# Mutating a minibinder against a NusG-like domain

The target was the NusG-like N-terminal domain-containing protein from Flavihumibacter solisilvae.

Target sequence: MKGMSEKKTDNYCWFAFNVQVSEMPRILRQLEKSGYQYVQPRAQFICYPVMGQLTQDKTCFDSLIFLSLQKGQVKEVLAIPGIRNVMYYLSEPAVISRDEIELIKVFTDRYSNIYIEEIPVKQNCIPQITHGPFLLREGDIVGIKNQTIKATLPSLGFVMIAESDGKEVAFLHVLEQIASSKV

Starting minibinder sequence: DNKLLDAFKKLAENPTDEKLAKEFDDAFEEFKKLKDEDPKAYKKILEAMFDLLAEIKEKKKKSISALVQMEKNAPALGDFAVAYLELQNQ

Folding the sequences together gives this model.
Amino acid sequence: MKGMSEKKTDNYCWFAFNVQVSEMPRILRQLEKSGYQYVQPRAQFICYPVMGQLTQDKTCFDSLIFLSLQKGQVKEVLAIPGIRNVMYYLSEPAVISRDEIELIKVFTDRYSNIYIEEIPVKQNCIPQITHGPFLLREGDIVGIKNQTIKATLPSLGFVMIAESDGKEVAFLHVLEQIASSKV
Amino acid sequence: DNKLLDAFKKLAENPTDEKLAKEFDDAFEEFKKLKDEDPKAYKKILEAMFDLLAEIKEKKKKSISALVQMEKNAPALGDFAVAYLELQNQ
Repeated sequence: MKGMSEKKTDNYCWFAFNVQVSEMPRILRQLEKSGYQYVQPRAQFICYPVMGQLTQDKTCFDSLIFLSLQKGQVKEVLAIPGIRNVMYYLSEPAVISRDEIELIKVFTDRYSNIYIEEIPVKQNCIPQITHGPFLLREGDIVGIKNQTIKATLPSLGFVMIAESDGKEVAFLHVLEQIASSKV
Repeated sequence: DNKLLDAFKKLAENPTDEKLAKEFDDAFEEFKKLKDEDPKAYKKILEAMFDLLAEIKEKKKKSISALVQMEKNAPALGDFAVAYLELQNQ
């Protein structure tokens, strides 16, 4: 009797689309009118281009929008003017995990200035939060305030990097210990 | 009967509740005094906090983003982590 709307969400995956940034407001309005579920990351992204300006023809994180779609809907979205392409992995649209989407939302909500580094794309890998040196043995963690926190997005081939305080890094370290613990 | 553990359990059930986050932060400040007064109880409670956090992570709330958001809302979770890691290095 019921359950039609519940079954639709079971078949949905996240995909990343490159868009023409100048068209973003119009694209978002069209997505909203059409009922698409989307995420637009909002932060100041600082991409680390390859040395030399000649190699900076890369997708920047600020030109990406993420949509939750059934597989057949990818073509419909690509037909929207201003959408350049979908990100691919091995000749298929790359599927972005729910954990990666949640990590993007949390990271961009928490940090206003985010550096983007490129890494090799890897599908079916678990996204990870990593951190810089942990100085517990030499003193108070407060002394690592200039440490970085990194959120690895393997399906996208990016790492988001932010400056973090040492207490955040310590908490992430405890969470890592829990993941390796047999309790 | 431990105020810190009770405050943490309540926060974990409602991670976005600002009042519960403040209650946890305040309870942690009182708990810190125990380090000098009763070091064995201090250690036991830190270990219980770790076990409780592990239990919360394993249950229905496995999302990394949910745990990171909870620490943002209740910064004393970071102070707990520092204290716990210091304990392990003794």

All structures and binding changes described here were computed, not measured.

## Helix 6 and other binder contacts

The starting design was the first template, the best design so far against which a candidate was judged. The first candidate carried L85W, in binder helix 6, where Leu85 rested on the target's Ala170, His173 and Val174. The mutation was predicted to be harmful. The complex could not be modelled reliably, perhaps because tryptophan was too bulky for the site.

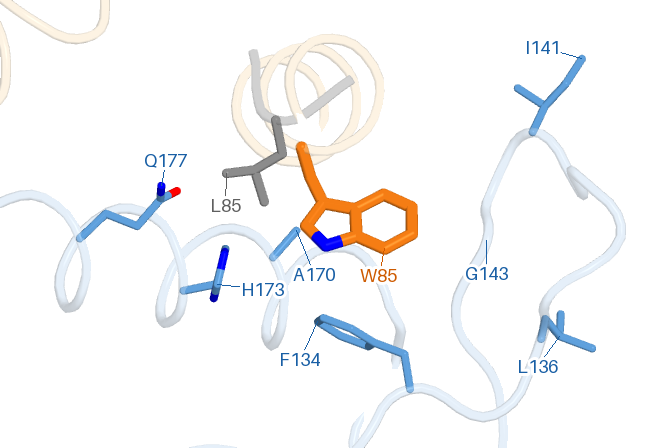
L85W near the target's Ala170, His173 and Gln177, with the old side chain gray, the new one orange and target residues blue. Here and below, any dashes link polar atoms that lie close in one sampled model; the discussion ignores those that don't recur across predictions.

L77A and D79N came together in the same helix. Leu77 lay against the target's Phe171, and Asp79 formed a salt bridge with its Lys167. The modelled interaction got much weaker. No dependable placement emerged; lost hydrophobic contact, lost charge pairing or both could have been responsible.

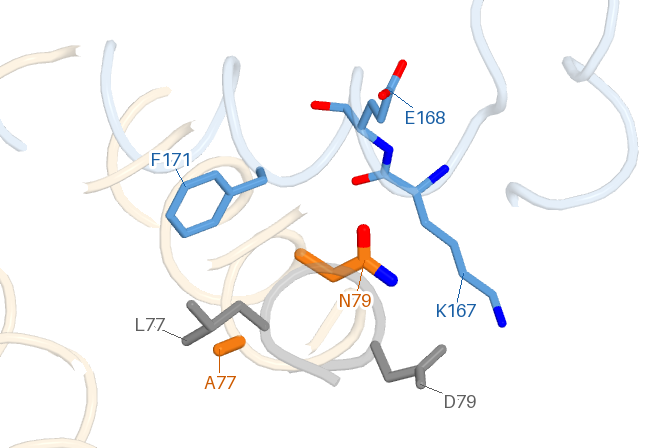
L77A and D79N, overlaid on the template's pose, beside the target's Lys167 and Phe171.

Next were F50I and A81L. Phe50, in binder helix 3, covered the target's Val174, Gln177 and Ile178, while Ala81 sat against its Ala170, Phe171 and Val174. This pair was expected to hurt badly. The binding geometry was uncertain, but isoleucine may have covered less surface, and leucine may have crowded a space suited to alanine.

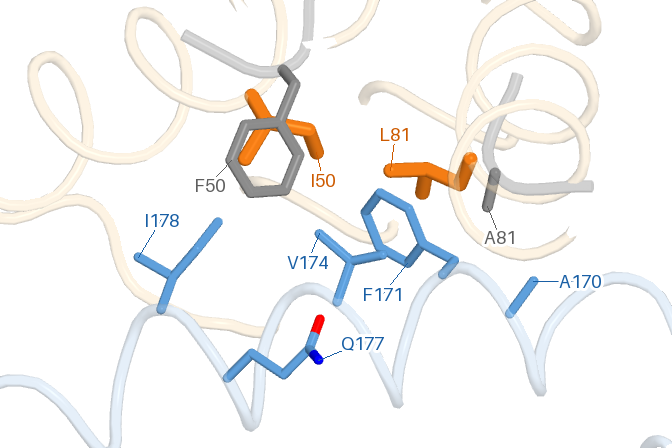
F50I and A81L by the target's Ala170, Phe171, Val174 and Ile178.

L85D put a charge in place of the leucine on the target's Ala170, His173 and Val174. The modelled interaction weakened. Again the placement was unreliable. Together with the tryptophan result, this suggested a site preferring a medium-sized hydrophobic side chain.

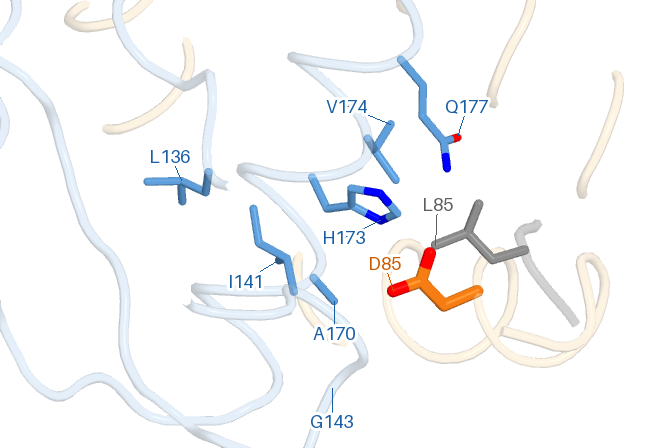
L85D near the target's Ala170, His173 and Val174.

S63D and Y84E added acidic groups. The binder's loop residue Ser63 hydrogen-bonded to the target's Glu102, and Tyr84 grazed its Val174 and Gln177. The combination was predicted to be very harmful. It yielded no trustworthy structure, although repulsion between the new aspartate and Glu102 was a plausible contributor.

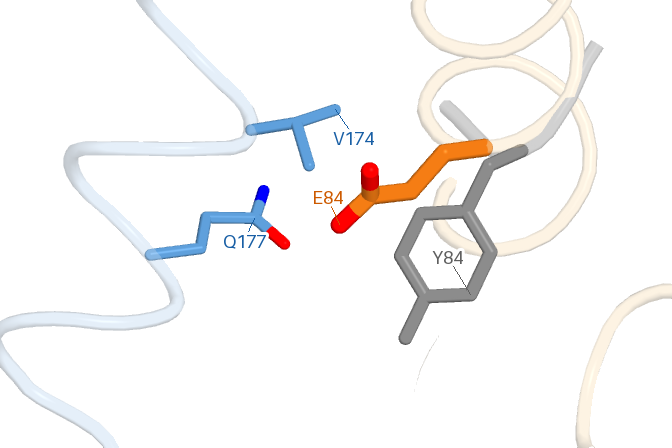
Y84E, overlaid on the template's pose, near the target's Val174 and Gln177.

L77I and A81W altered the binder's leucine and alanine flanking the target's Phe171. These mutations were expected to hurt. The docking was unresolved. Crowding at position 81 would fit both larger residues tried there, though neither was tested alone.

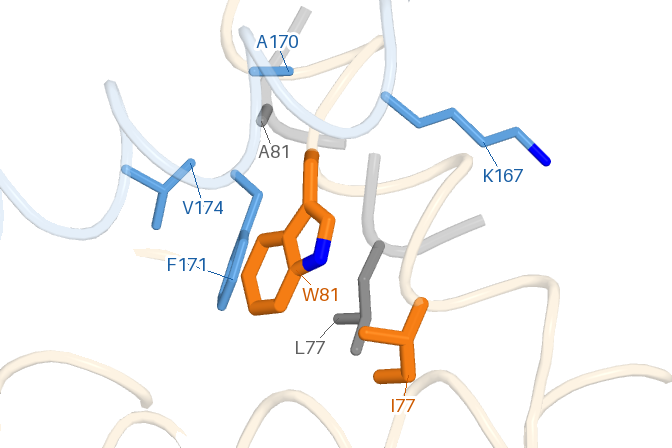
L77I and A81W around the target's Ala170, Phe171 and Val174.

N89F changed a residue near the binder's C-terminus that had no lasting target contact. It was predicted to be harmless but no help. Phe89 reached the target's Leu136, and the binder's Glu86 met its Ile141, but these peripheral contacts apparently added little. The template stayed unchanged.

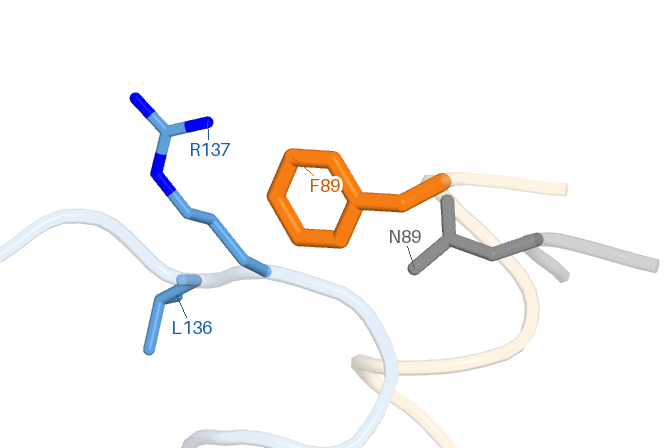
N89F beside the target's Leu136 and Arg137.

## Position 65 and the target's Glu102 helix

One candidate combined K57P and S65V. The binder's loop residue Lys57 only brushed the target's Ile178, while Ser65, in helix 5, lay against its Glu102 and Val106. The modelled interaction got stronger, and this became the template. Pro57 made no persistent contact, whereas Val65 nestled against the target's Leu103 and Val106. Valine probably suited that nonpolar patch, though proline might also have helped by stiffening the loop.

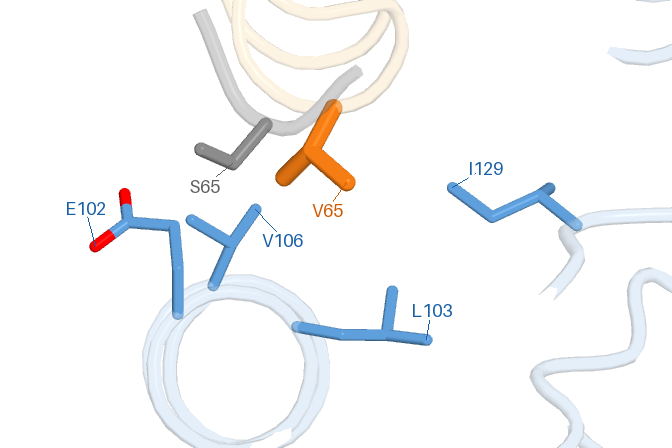
S65V among the target's Glu102, Leu103 and Val106.

F50K and V65S then replaced the binder's phenylalanine on the target's Val174 and Ile178 and its valine on Leu103 and Val106. The pair was predicted to be harmful. Lys50 scarcely reached Ile178, and Ser65 lay against Glu102 and hydrogen-bonded to the backbone of Leu103. That bond seemingly could not offset the hydrophobic packing lost at the two sites.

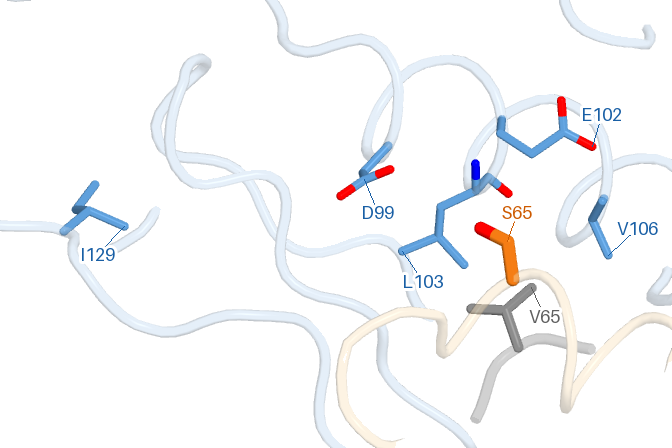
V65S beside the target's Glu102, Leu103 and Val106.

## Around the target's Lys167 and Phe171

L77T and E86I both fell in binder helix 6, where Leu77 touched the target's Phe171 and Glu86 now hydrogen-bonded to the backbone of its Gly139. The modelled interaction became far weaker. No clear binding mode remained. Threonine offered less nonpolar surface and isoleucine could not make the hydrogen bond, so either might have mattered.

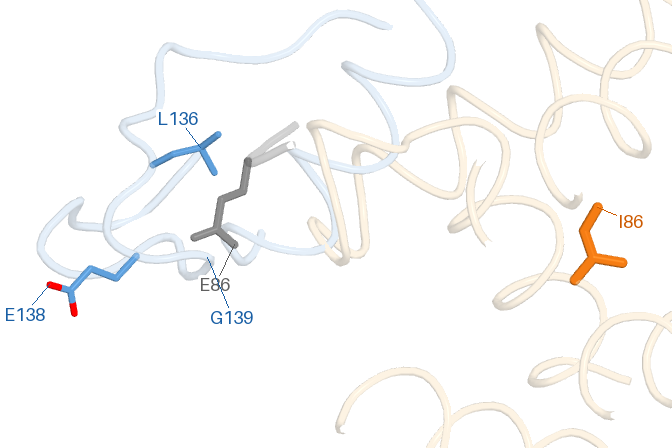
E86I, overlaid on the template's pose, near the target's Leu136 and Gly139.

G78I came with V82A. The binder's Gly78 lightly touched the target's Lys167 and Phe171, and Val82 leaned on its Ile141 and Lys167. This candidate was expected to hurt binding severely. Its placement was doubtful; a rigid, branched isoleucine may have fitted poorly, or alanine may have left a gap.

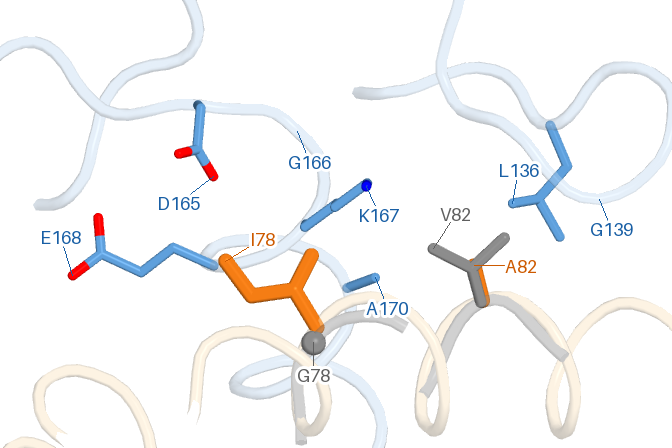
G78I and V82A, overlaid on the template's pose, near the target's Lys167, Glu168 and Ala170.

A81D, alone, changed the binder's alanine tucked against the target's Ala170, Phe171 and Val174. It was predicted to be highly harmful. No credible complex resulted, probably because a carboxylate is costly to bury among nonpolar groups. Every replacement tried here was also larger than alanine.

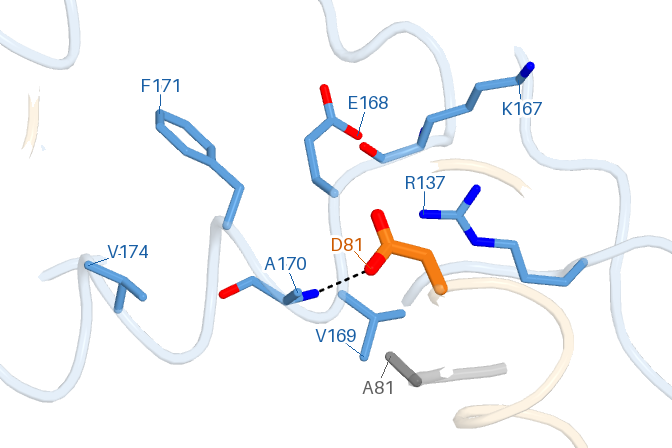
A81D against the target's Ala170, Phe171 and Val174.

L53V and E71Q followed. Leu53, in binder helix 3, contacted the target's Phe171, Leu175 and Ile178. Glu71, in helix 5, touched Phe171 and formed a salt bridge with the target's Arg110, but also sat near its like-charged Glu168. The modelled interaction was essentially unchanged, and the template was kept. Val53 retained only Ile178, while Gln71 rested on Glu168 and Phe171 without the salt bridge. Relief from repulsion may have balanced the losses.

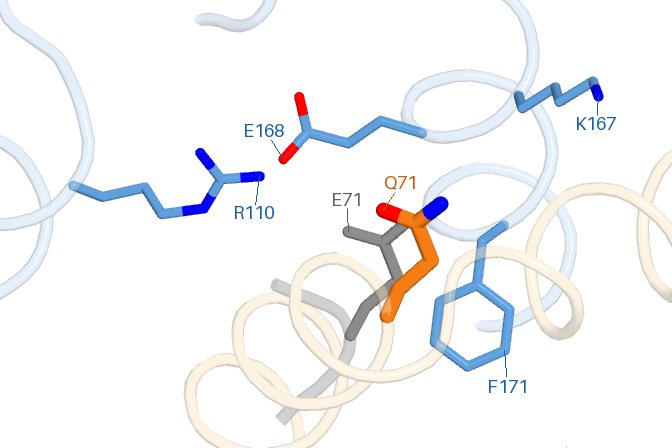
E71Q among the target's Arg110, Glu168 and Phe171.

E71M replaced only that glutamate, with its mixed charge environment and its contact to the target's Phe171. The mutation was predicted to be helpful and was carried forward. Met71 settled onto the target's Phe171 and Leu172, and elsewhere the backbone of the binder's Ala54 hydrogen-bonded to the target's Lys182. Nonpolar packing without repulsion from Glu168 was apparently worth more than the salt bridge.

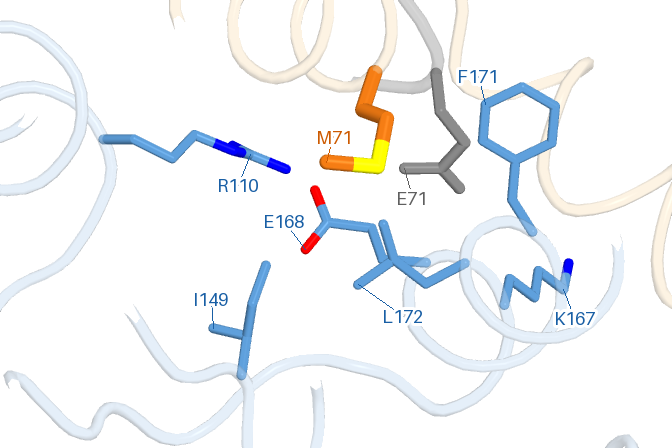
E71M among the target's Arg110, Glu168, Phe171 and Leu172.

K62M was paired with G78M. Lys62, in binder helix 4, had no regular target contact, and Gly78 only skimmed the target's Lys167 and Phe171. The pair was expected to hurt. Met62 stayed clear of the target and Met78 lay along its Lys167 and Glu168, while the binder's Leu53 lost the target's Phe171 and its Lys72 slipped off Arg110. The contacts did not reveal which mutation was responsible.

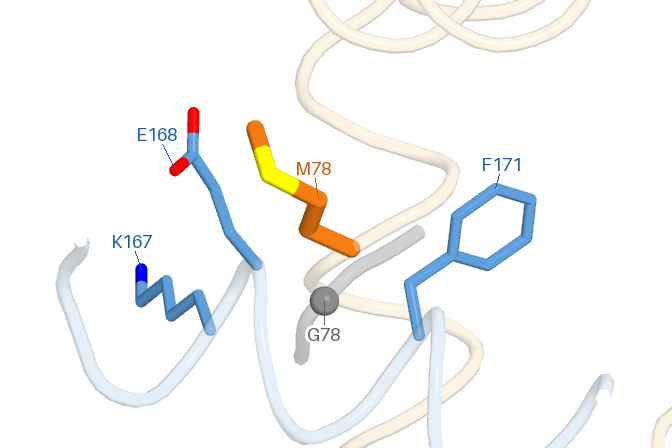
G78M beside the target's Lys167, Glu168 and Phe171.

## The binder's outer helices and helix 5

F8L changed a phenylalanine in binder helix 1 that did not engage the target. Its predicted effect was neutral, and it was not kept. Leu8 also stayed off the interface, and small contact shifts elsewhere evidently mattered little.

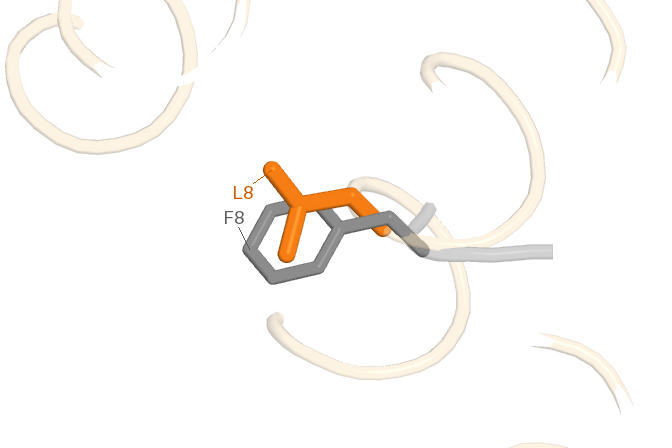
F8L, with no target residue close enough to be drawn.

Another candidate joined I64G to G78M. Ile64, in binder helix 5, lay across the target's Leu103, Pro127, Gln128 and Ile129, while Gly78 still made only glancing contact with its Lys167 and Phe171. The modelled interaction strengthened, making this the template. Gly64 kept only faint contacts, but Met78 now reached Phe171 as well as Lys167 and Glu168, and the binder's Lys61 met the target's Leu175. Removing the isoleucine may have let the binder settle differently. Since G78M had also appeared in a weaker candidate, methionine alone could not be credited.

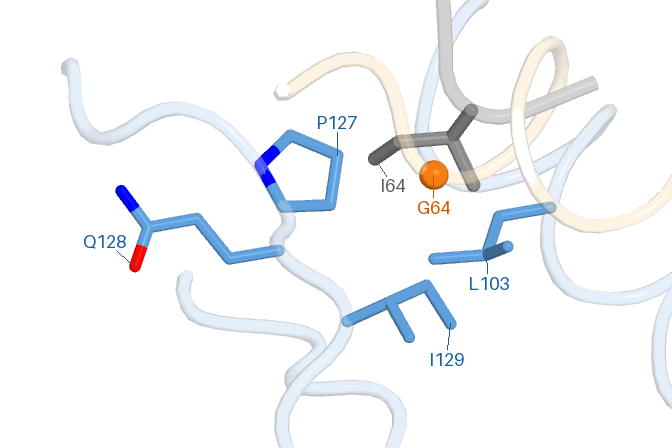
I64G near the target's Leu103, Pro127, Gln128 and Ile129.

D36K and L67I were tested together. Asp36, in binder helix 2, had no sustained target contact, while Leu67, in helix 5, touched the target's Ile129 and Leu175. The pair was expected to help and was retained. Lys36 remained away from the target and Ile67 kept the same partners. The binder's Met70 gained contact with the target's Phe171, while its Glu58 lost a salt bridge to Lys182. Subtle repacking was possible, but the contacts gave no clear explanation.

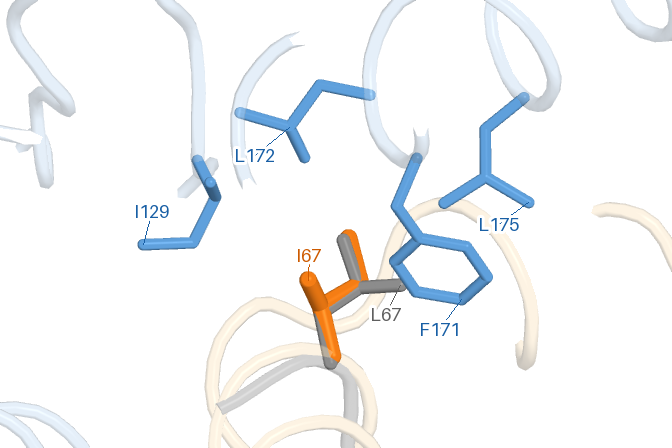
L67I among the target's Ile129, Phe171 and Leu175.

## What the predictions favored at this interface

The best design carried D36K, K57P, I64G, S65V, L67I, E71M and G78M. Its interface was confidently modelled, and its predicted binding was far stronger than the starting design's.

Final sequence: DNKLLDAFKKLAENPTDEKLAKEFDDAFEEFKKLKKEDPKAYKKILEAMFDLLAEIPEKKKKSGVAIVQMMKNAPALMDFAVAYLELQNQ

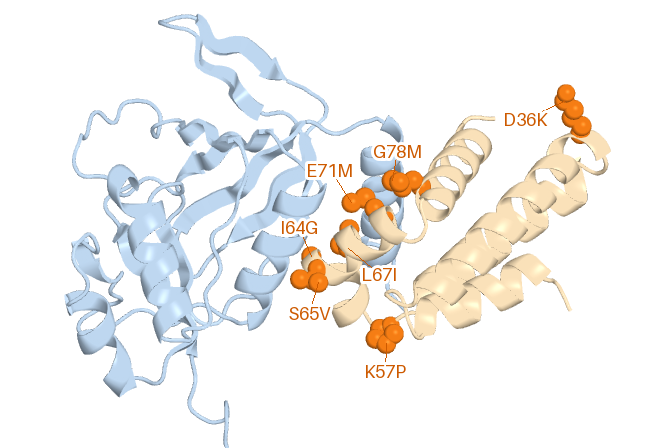
The final complex, with the target pale blue, the binder pale orange and side chains that differ from the start as orange spheres.

The predictions favored hydrophobic coverage of the target helix running from Lys167 to Ile178. The target's Phe171 was central, surrounded by the binder's Met70, Met71, Leu77, Met78 and Ala81. Further along, the binder's Phe50, Leu53, Ala54 and Leu85 covered the stretch from Val174 to Ile178. On the adjoining surface, the binder's Val65, Ile67 and Val68 covered the target's Leu103, Val106 and Ile129. Polar links persisted from the binder's Lys72, Asp79 and Gln88 to the target's Asp109, Lys167 and Gln177, respectively, though none was tested alone.

Single mutations gave the clearest guidance for the binder: a flexible nonpolar side chain at 71, a medium-sized hydrophobic one at 85 and no acid at 81. Paired mutations more tentatively favored a small residue at 81, phenylalanine at 50, leucine at 77, valine at 65, and methionine at 78 alongside glycine at 64. The predictions argued against putting charge or excess bulk into the close-packed face of helix 6, and against placing acidic groups beside the target's Glu168 or, less certainly, its Glu102.